# Side-chain changes in a minibinder for UbiE

The target is ubiquinone/menaquinone biosynthesis C-methyltransferase UbiE.

Target sequence: MKKANFGFKEVEETKKEKLVQNVFTTVASKYDIMNDVMSFGLHHIWKDMVIEEIKPSYYDTLLDVACGTGDISRKFLEAGGKEAYLCDLNQAMLDAGKQKMLDEYAYLNNKMHYICGNAESLPFKDNSFGYYTISFGIRNVTHIDKALKEAHRVLKKGGKFICLELCSTHEGLIRKFYDFYSFKVIPKIGKMITGSEDSYSYLVESIRKFPKPEKFSLMIENAGFDNIKYRTLTFGVVAIHTAYKVRD

Starting binder sequence: GDDDDEEDKDVIYFVIFILAMAVTPDQLDIVRVAIQQLIEDGVDPRAIRQGIKNALKDEDGALYKNYREQIRLGNEDYIKNVAEILEELEEAAQ

The predicted pose of the binder on its target:
């Protein structure tokens, strides 16, 4: 029976998806607070940098996978994008995001298309989108290679893959900051907000298990992408990977 | 000793780093939680307080720049919260 990582625990692959969804269902009603805690509020800056990698135009279509409450899609549309497909496996996240968009960004609502779907088996046709983003989601996927192949499949030729994800730094002082914040501060805040450290412990631990940027670049290449690049931000706390679909 | 002083400097830099990025009361409360955890771990509140005061005077540093920006914007809550954090650290040192 194949095993998969759920934070530092090994679990059967068939159980990982359900365990991950339980974490996100538990925190869905406080998702924006969770993002602020995990990133100390920097996630909006990092998400703005994802939009800069696209530079949206009136003809651009975006697939936003693991979209959460929809920040990337909203920013894409505000910058001039044509329409966005908001895909998440967790229905509670989609419901919360849809309500937020209706309440605060109603003028964008007709450009937003919500789909409950799995990154490893996307409910879209080949060659459908100009842009594919996944922000703070890829570390939670059971089979990253399958998700990357699906990203490649659904992109048009010339389409661009963009991934924003937290990563571990290798370097001295920043590693100490990250370890202290991630393993002592975040769980303490999580217990105060949700009553449970386990939800936040998973989120922190999954970062440590995610491949380092160089290895992740190789995985993107193995999925069929070309022109793979990455850059780290905020002293190595996050990385943005970009790549293009040149051929089928 | 010297090793302890170096480790205290590292964690004090972390507090200064996140304080330099803070602008809202909620972010400043996160800074307070981080400070409390450092004190529970045995870091001297006096050293934390002095590190923050030094960083507020370092014109090349991010905390100085953020503090000056918040003054320019009239963010009275930020200024009040920074003062309260320094006072809380002084009280913890007693």
């Amino acid at each position: 029976m194949k095993k998969a990582n759920f934070g530092f625990k090994e679990v059967e692959e068939t159980k990982k998806e359900k365990l991950v969804q339980n974490v996100f269902t538990t925190v869905a009603s406080k998702y924006d607070i969770m993002n602020d805690v995990m990133s100390f509020g920097l996630h909006h800056i990092w998400k703005d940098m994802v939009i800069e990698e696209i530079k949206p135009s009136y003809y651009d279509t975006l697939l936003d996978v693991a979209c959460g409450t929809g920040d990337i899609s909203r920013k894409f549309l505000e910058a001039g994008g044509k329409e966005a497909y908001l895909c998440d496996l967790n229905q509670a996240m989609l419901d919360a995001g849809k309500q937020k968009m209706l309440d605060e960004y109603a003028y964008l609502n007709n450009k937003m298309h919500y789909i409950c779907g799995n990154a490893e088996s996307l409910p879209f046709k080949d060659n459908s989108f100009g842009y594919y983003t996944i922000s703070f989601g890829i570390r939670n996927v059971t089979h990253i290679d399958k998700a990357l192949k699906e990203a490649h499949r659904v992109l048009k030729k010339g389409g661009k893959f963009i991934c924003l994800e937290l990563c571990s730094t290798h370097e001295g002082l920043i590693r100490k900051f990250y370890d202290f914040y991630s393993f002592k501060v975040i769980p303490k805040i999580g217990k105060m907000i949700t009553g449970s450290e386990d939800s936040y412990s998973y989120l922190v631990e999954s970062i440590r298990k995610f491949p380092k940027p160089e290895k992740f670049s190789l995985m993107i290449e193995n999925a069929g992408f070309d022109n793979i690049k990455y850059r780290t931000l905020t002293f190595g706390v996050v990385a943005i990977h970009t790549a293009y679909k040149v051929r089928d | 000793g010297d090793d302890d002083d170096e480790e205290d400097k590292d964690v004090i830099y972390f507090v200064i780093f996140i304080l330099a990025m803070a602008v809202t009361p909620d972010q400043l409360d996160i800074v307070r939680v981080a400070i409390q955890q450092l004190i529970e771990d045995g870091v001297d509140p006096r050293a934390i307080r002095q590190g923050i005061k030094n960083a507020l005077k370092d014109e090349d540093g991010a905390l100085y720049k953020n503090y000056r920006e918040q003054i320019r914007l009239g963010n009275e809550d930020y200024i009040k919260n920074v003062a309260e954090i320094l006072e809380e650290l002084e009280e913890a040192a007693q």

All structures and binding changes here are computed rather than measured, reflecting how a structure prediction model judges each variant's interface.

## 1. F17S

F17S, in the binder's first helix, is disfavored by the calculation. The phenylalanine lies against target F177 and F235, and with serine the model cannot place the binder reliably. Losing that aromatic surface probably explains the cost, and the starting design stays.

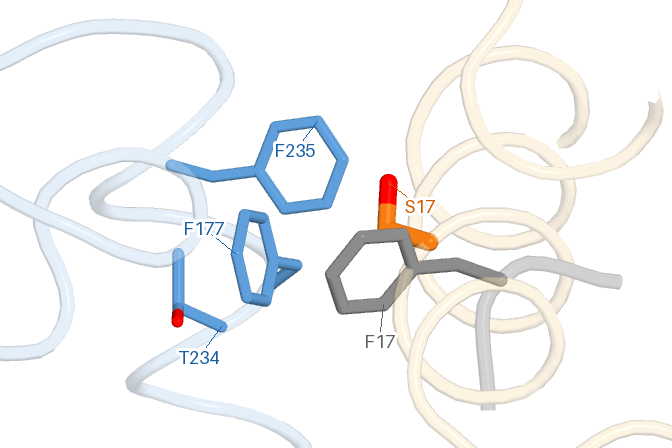
Binder F17S near target F177 and F235, with the old side chain gray, the new one orange and target residues blue. These views use one predicted model apiece and draw its polar contacts as dashes; a bond that most other predictions lack is treated as absent in the text.

## 2. E40L

In the second helix, E40L has a negative predicted effect. The glutamate forms a salt bridge with target K188, which leucine cannot do. The variant's binding position is uncertain, but the lost charge pair is a likely cause.

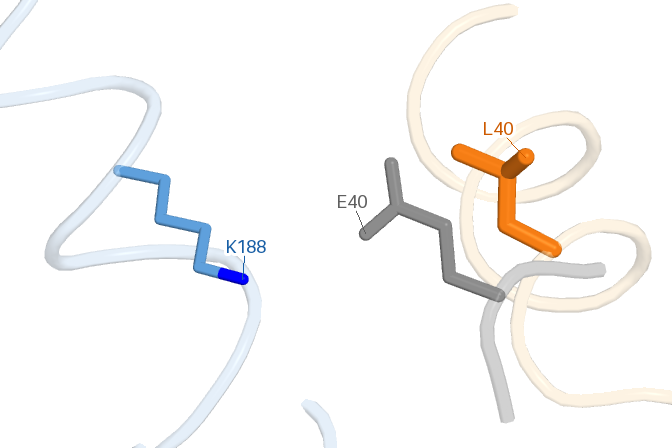
Binder E40L beside target K188.

## 3. A34K

With A34K in the second helix, the design is far less likely to bind, by the model. The alanine rests on target V185, whereas lysine yields no dependable complex. A long, charged side chain probably fits poorly in this nonpolar spot.

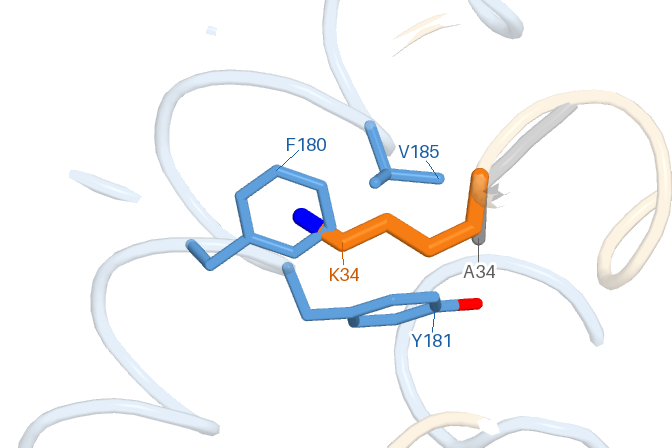
Binder A34K, overlaid on the earlier pose, with target F180, Y181 and V185.

## 4. V33D and A34H

The calculation strongly disfavors the second-helix pair V33D and A34H. Binder V33 touches target K188, I189 and M192, beside the alanine's contact with target V185. The variant has no trustworthy placement. Charge against a nonpolar surface, added bulk or both could be responsible.

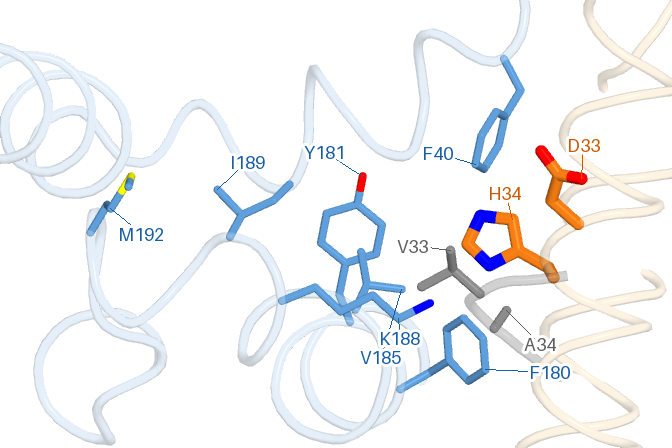
Binder V33D and A34H near target V185, K188, I189 and M192.

## 5. V31L and L38S

Together, V31L and L38S in the second helix have a negative predicted effect. Binder V31 meets target F40 and binder L38 meets target F180, while the new contacts are uncertain. Serine gives up nonpolar surface and leucine may crowd its site, but their effects cannot be separated.

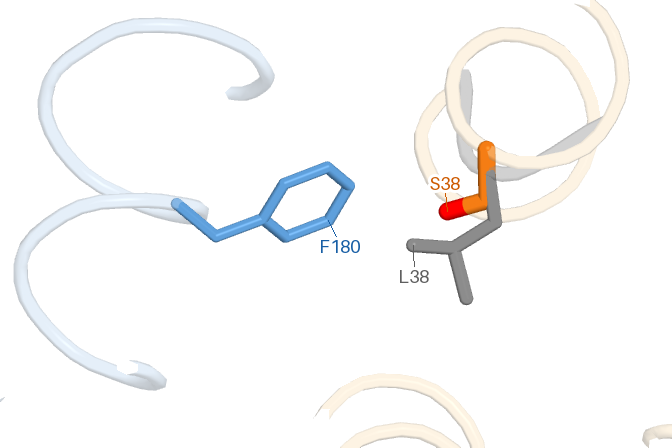
Binder L38S, overlaid on the earlier pose, with target F180.

## 6. Q37V

Q37V, in the second helix, leaves predicted binding about the same. The glutamine lies against target F180 and K184 and hydrogen-bonds to target K188. Valine keeps these neighbors but trades the hydrogen bond for packing, perhaps an even exchange. The mutation is not carried forward.

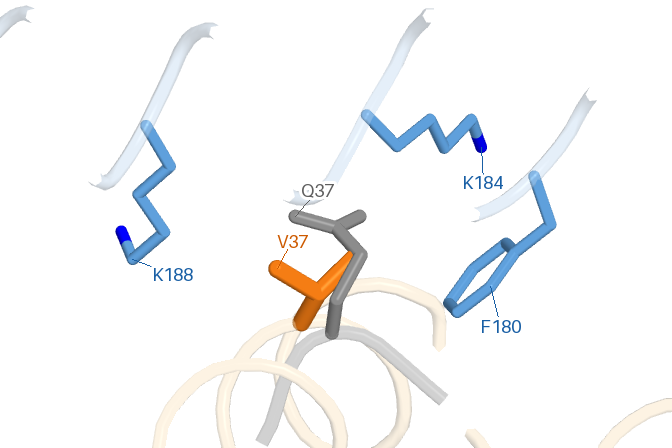
Binder Q37V among target F180, K184 and K188.

## 7. A34W

The model rates A34W as less likely to bind. Alanine's contact with target V185 gives way to an uncertain arrangement. Tryptophan is largely nonpolar, so its result suggests that space is limited here, whatever the charge.

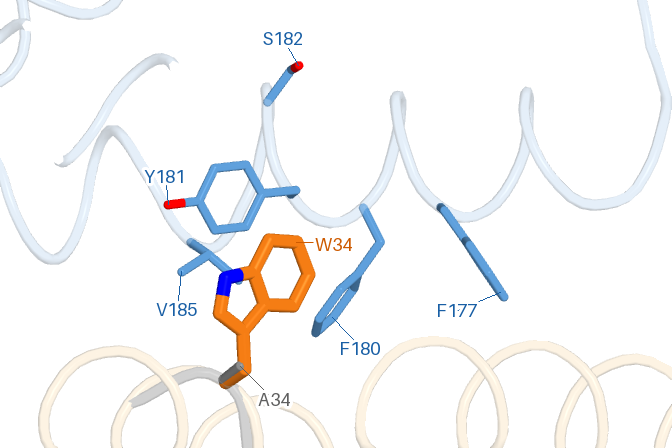
Binder A34W, superimposed on the earlier pose, near target F180, Y181 and V185.

## 8. Q37R

Q37R is disfavored by the calculation. Arginine brings positive charge to where glutamine meets target K184 and K188. Repulsion is plausible, although there is no reliable structure to check it against.

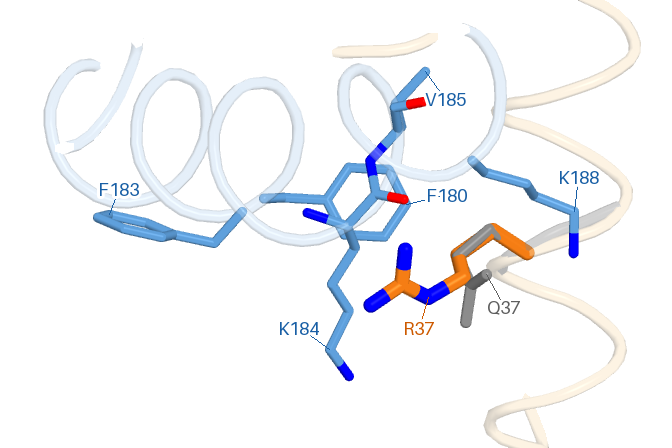
Binder Q37R, superimposed on the earlier pose, near target F180, K184 and K188.

## 9. D41I

For D41I, late in the second helix, the predicted effect is negative. Isoleucine cannot replace the aspartate's salt bridge with target K184, and the binder's placement becomes doubtful. As at binder position 40, an acid seems to suit the facing lysine. The starting design remains the best design so far.

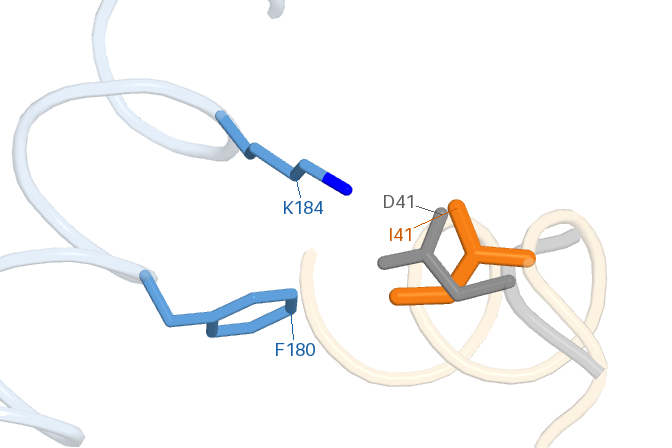
Binder D41I, overlaid on the earlier pose, with target F180 and K184.

## 10. V11L

V11L, in the first helix, is favored by the calculation. Valine makes no consistent contact with the target, while leucine reaches target F180. The extra length apparently lets it cover more of that aromatic ring. V11L is carried forward.

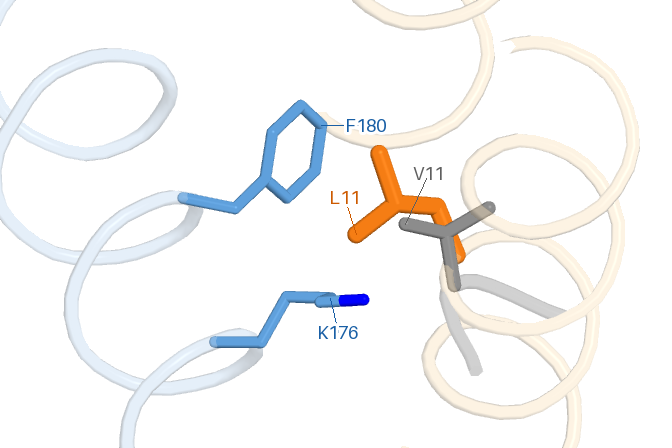
Binder V11L with target K176 and F180.

## 11. I18L

Adding I18L in the first helix makes the design more likely to bind, by the model. Both side chains sit against target F40, so the contacts do not explain the gain, though leucine's different branching may fit better. The best design so far now carries V11L and I18L.

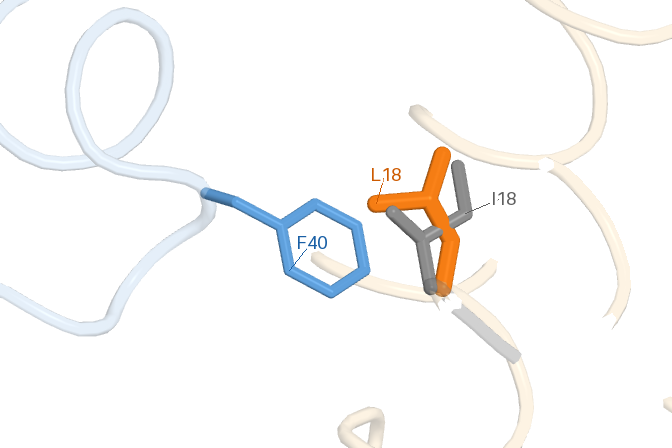
Binder I18L beside target F40, with the old binder overlaid on the new pose.

## 12. F14Y

The predicted effect of F14Y, in the first helix, is negative. Phenylalanine nestles among target F177, F180 and Y181. Tyrosine exchanges target Y181 for K176 and hydrogen-bonds to the backbone of target F177. Elsewhere, binder F17 and L18 gain contact with target F177, and binder Q37 with target K188.

Added contacts need not mean a better interface: the hydroxyl may shift the ring out of a better fit. Phenylalanine stays.

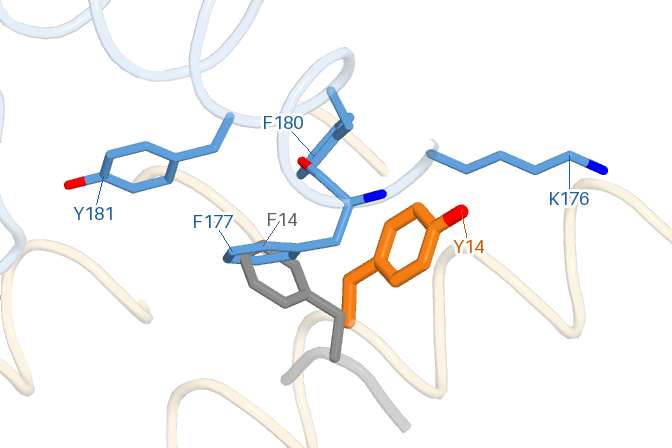
Binder F14Y among target K176, F177, F180 and Y181.

## 13. Q37N

Q37N is strongly disfavored by the calculation. In the best design so far, glutamine rests against target F180 and K184, while asparagine gives no credible complex. Shortness alone is an unlikely cause, since valine is tolerated. Asparagine may instead put its polar amide where nonpolar packing is needed.

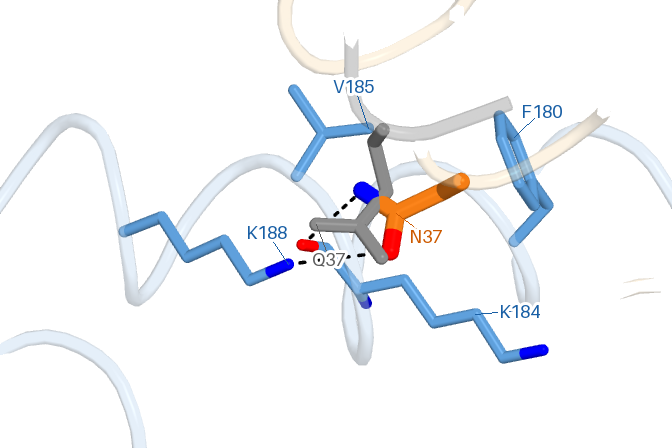
Binder Q37N near target F180, K184 and K188.

## 14. D10Y

D10Y, in the first helix, leaves the design far less likely to bind, by the model. The aspartate touches target L173 and forms a salt bridge with target K176. Tyrosine's contacts cannot be assigned with confidence, but lost charge and extra bulk may both matter. Aspartate stays.

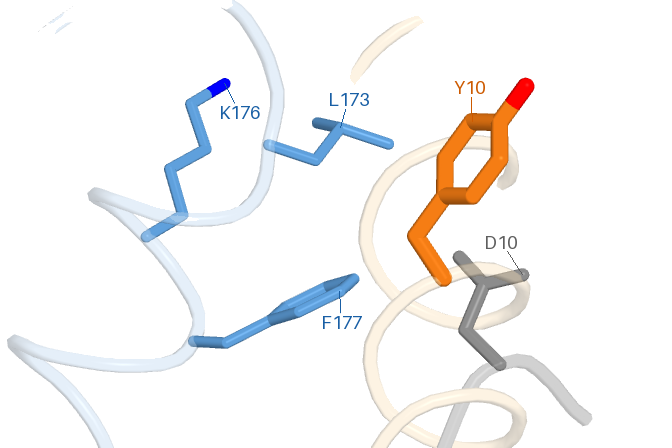
Binder D10Y near target L173, K176 and F177.

## 15. D26R and Q37V

Combining D26R and Q37V in the second helix has a large positive predicted effect. Binder D26 has no stable target contact, whereas arginine lies against target I33 and forms a salt bridge with target D36. Valine keeps glutamine's packing against target F180 and K184 and adds K188. Meanwhile, binder A34 regains contact with target V185, and binder A22 loses target F40.

Q37V alone is about neutral in the starting design, which points toward the arginine, but the background differs and the gain belongs to the pair. Both are carried forward.

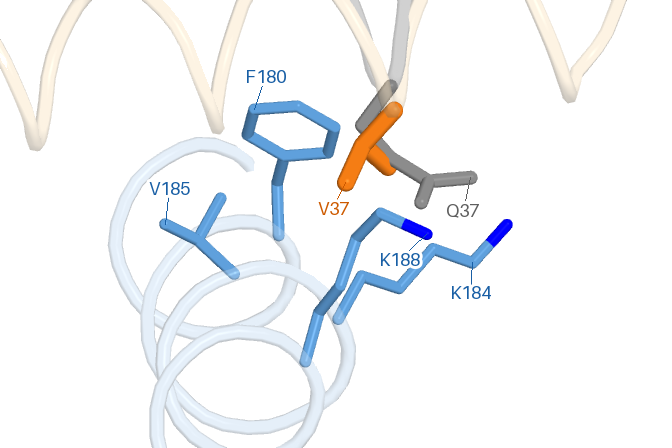
Binder Q37V with target F180, K184, V185 and K188.

## 16. R26V

The calculation disfavors R26V. Valine still touches target D36 but loses the salt bridge and the contact with target I33. With everything else unchanged, this suggests that arginine's charge, reach or both contribute. Arginine stays.

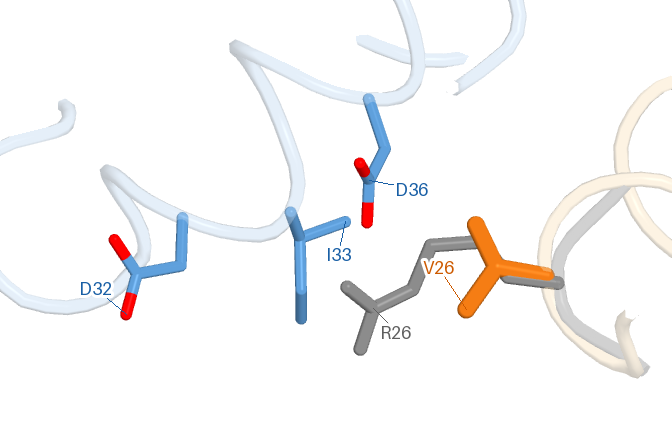
Binder R26V near target D32, I33 and D36.

## The overall best design

The best design carries V11L, I18L, D26R and Q37V. By the model, it is far more likely to bind than the start, and its interface is predicted with confidence.

Final binder sequence: GDDDDEEDKDLIYFVIFLLAMAVTPRQLDIVRVAIQVLIEDGVDPRAIRQGIKNALKDEDGALYKNYREQIRLGNEDYIKNVAEILEELEEAAQ

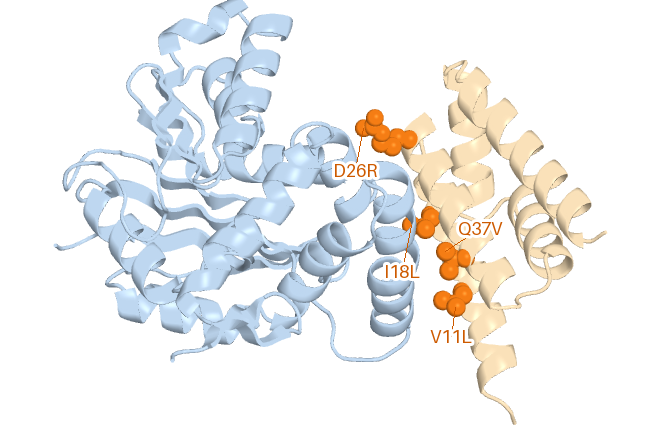
The final complex, with the target pale blue, the binder pale orange and side chains that differ from the start as orange spheres.

## What this target wants from a binder

The predictions favor two helices covering a nonpolar target surface. On the binder's first helix, L11 reaches target F180, F14 sits among target F177, F180 and Y181, and L18 meets target F40. Phenylalanine is preferred to serine at binder position 17, although it is not among the final contacts. On the second helix, binder I30, V31, V33 and L38 supply nonpolar packing, though none is tested alone. Position 34 favors small alanine, and position 37 accepts valine or glutamine.

Around this patch, the predictions favor complementary charges: acids at binder positions 10, 40 and 41 for target K176, K188 and K184, respectively, and arginine at binder position 26 for target D36.

They argue against replacing those charged binder residues with nonpolar or aromatic ones, adding bulk at position 34, using tyrosine at 14, or placing arginine or asparagine at 37.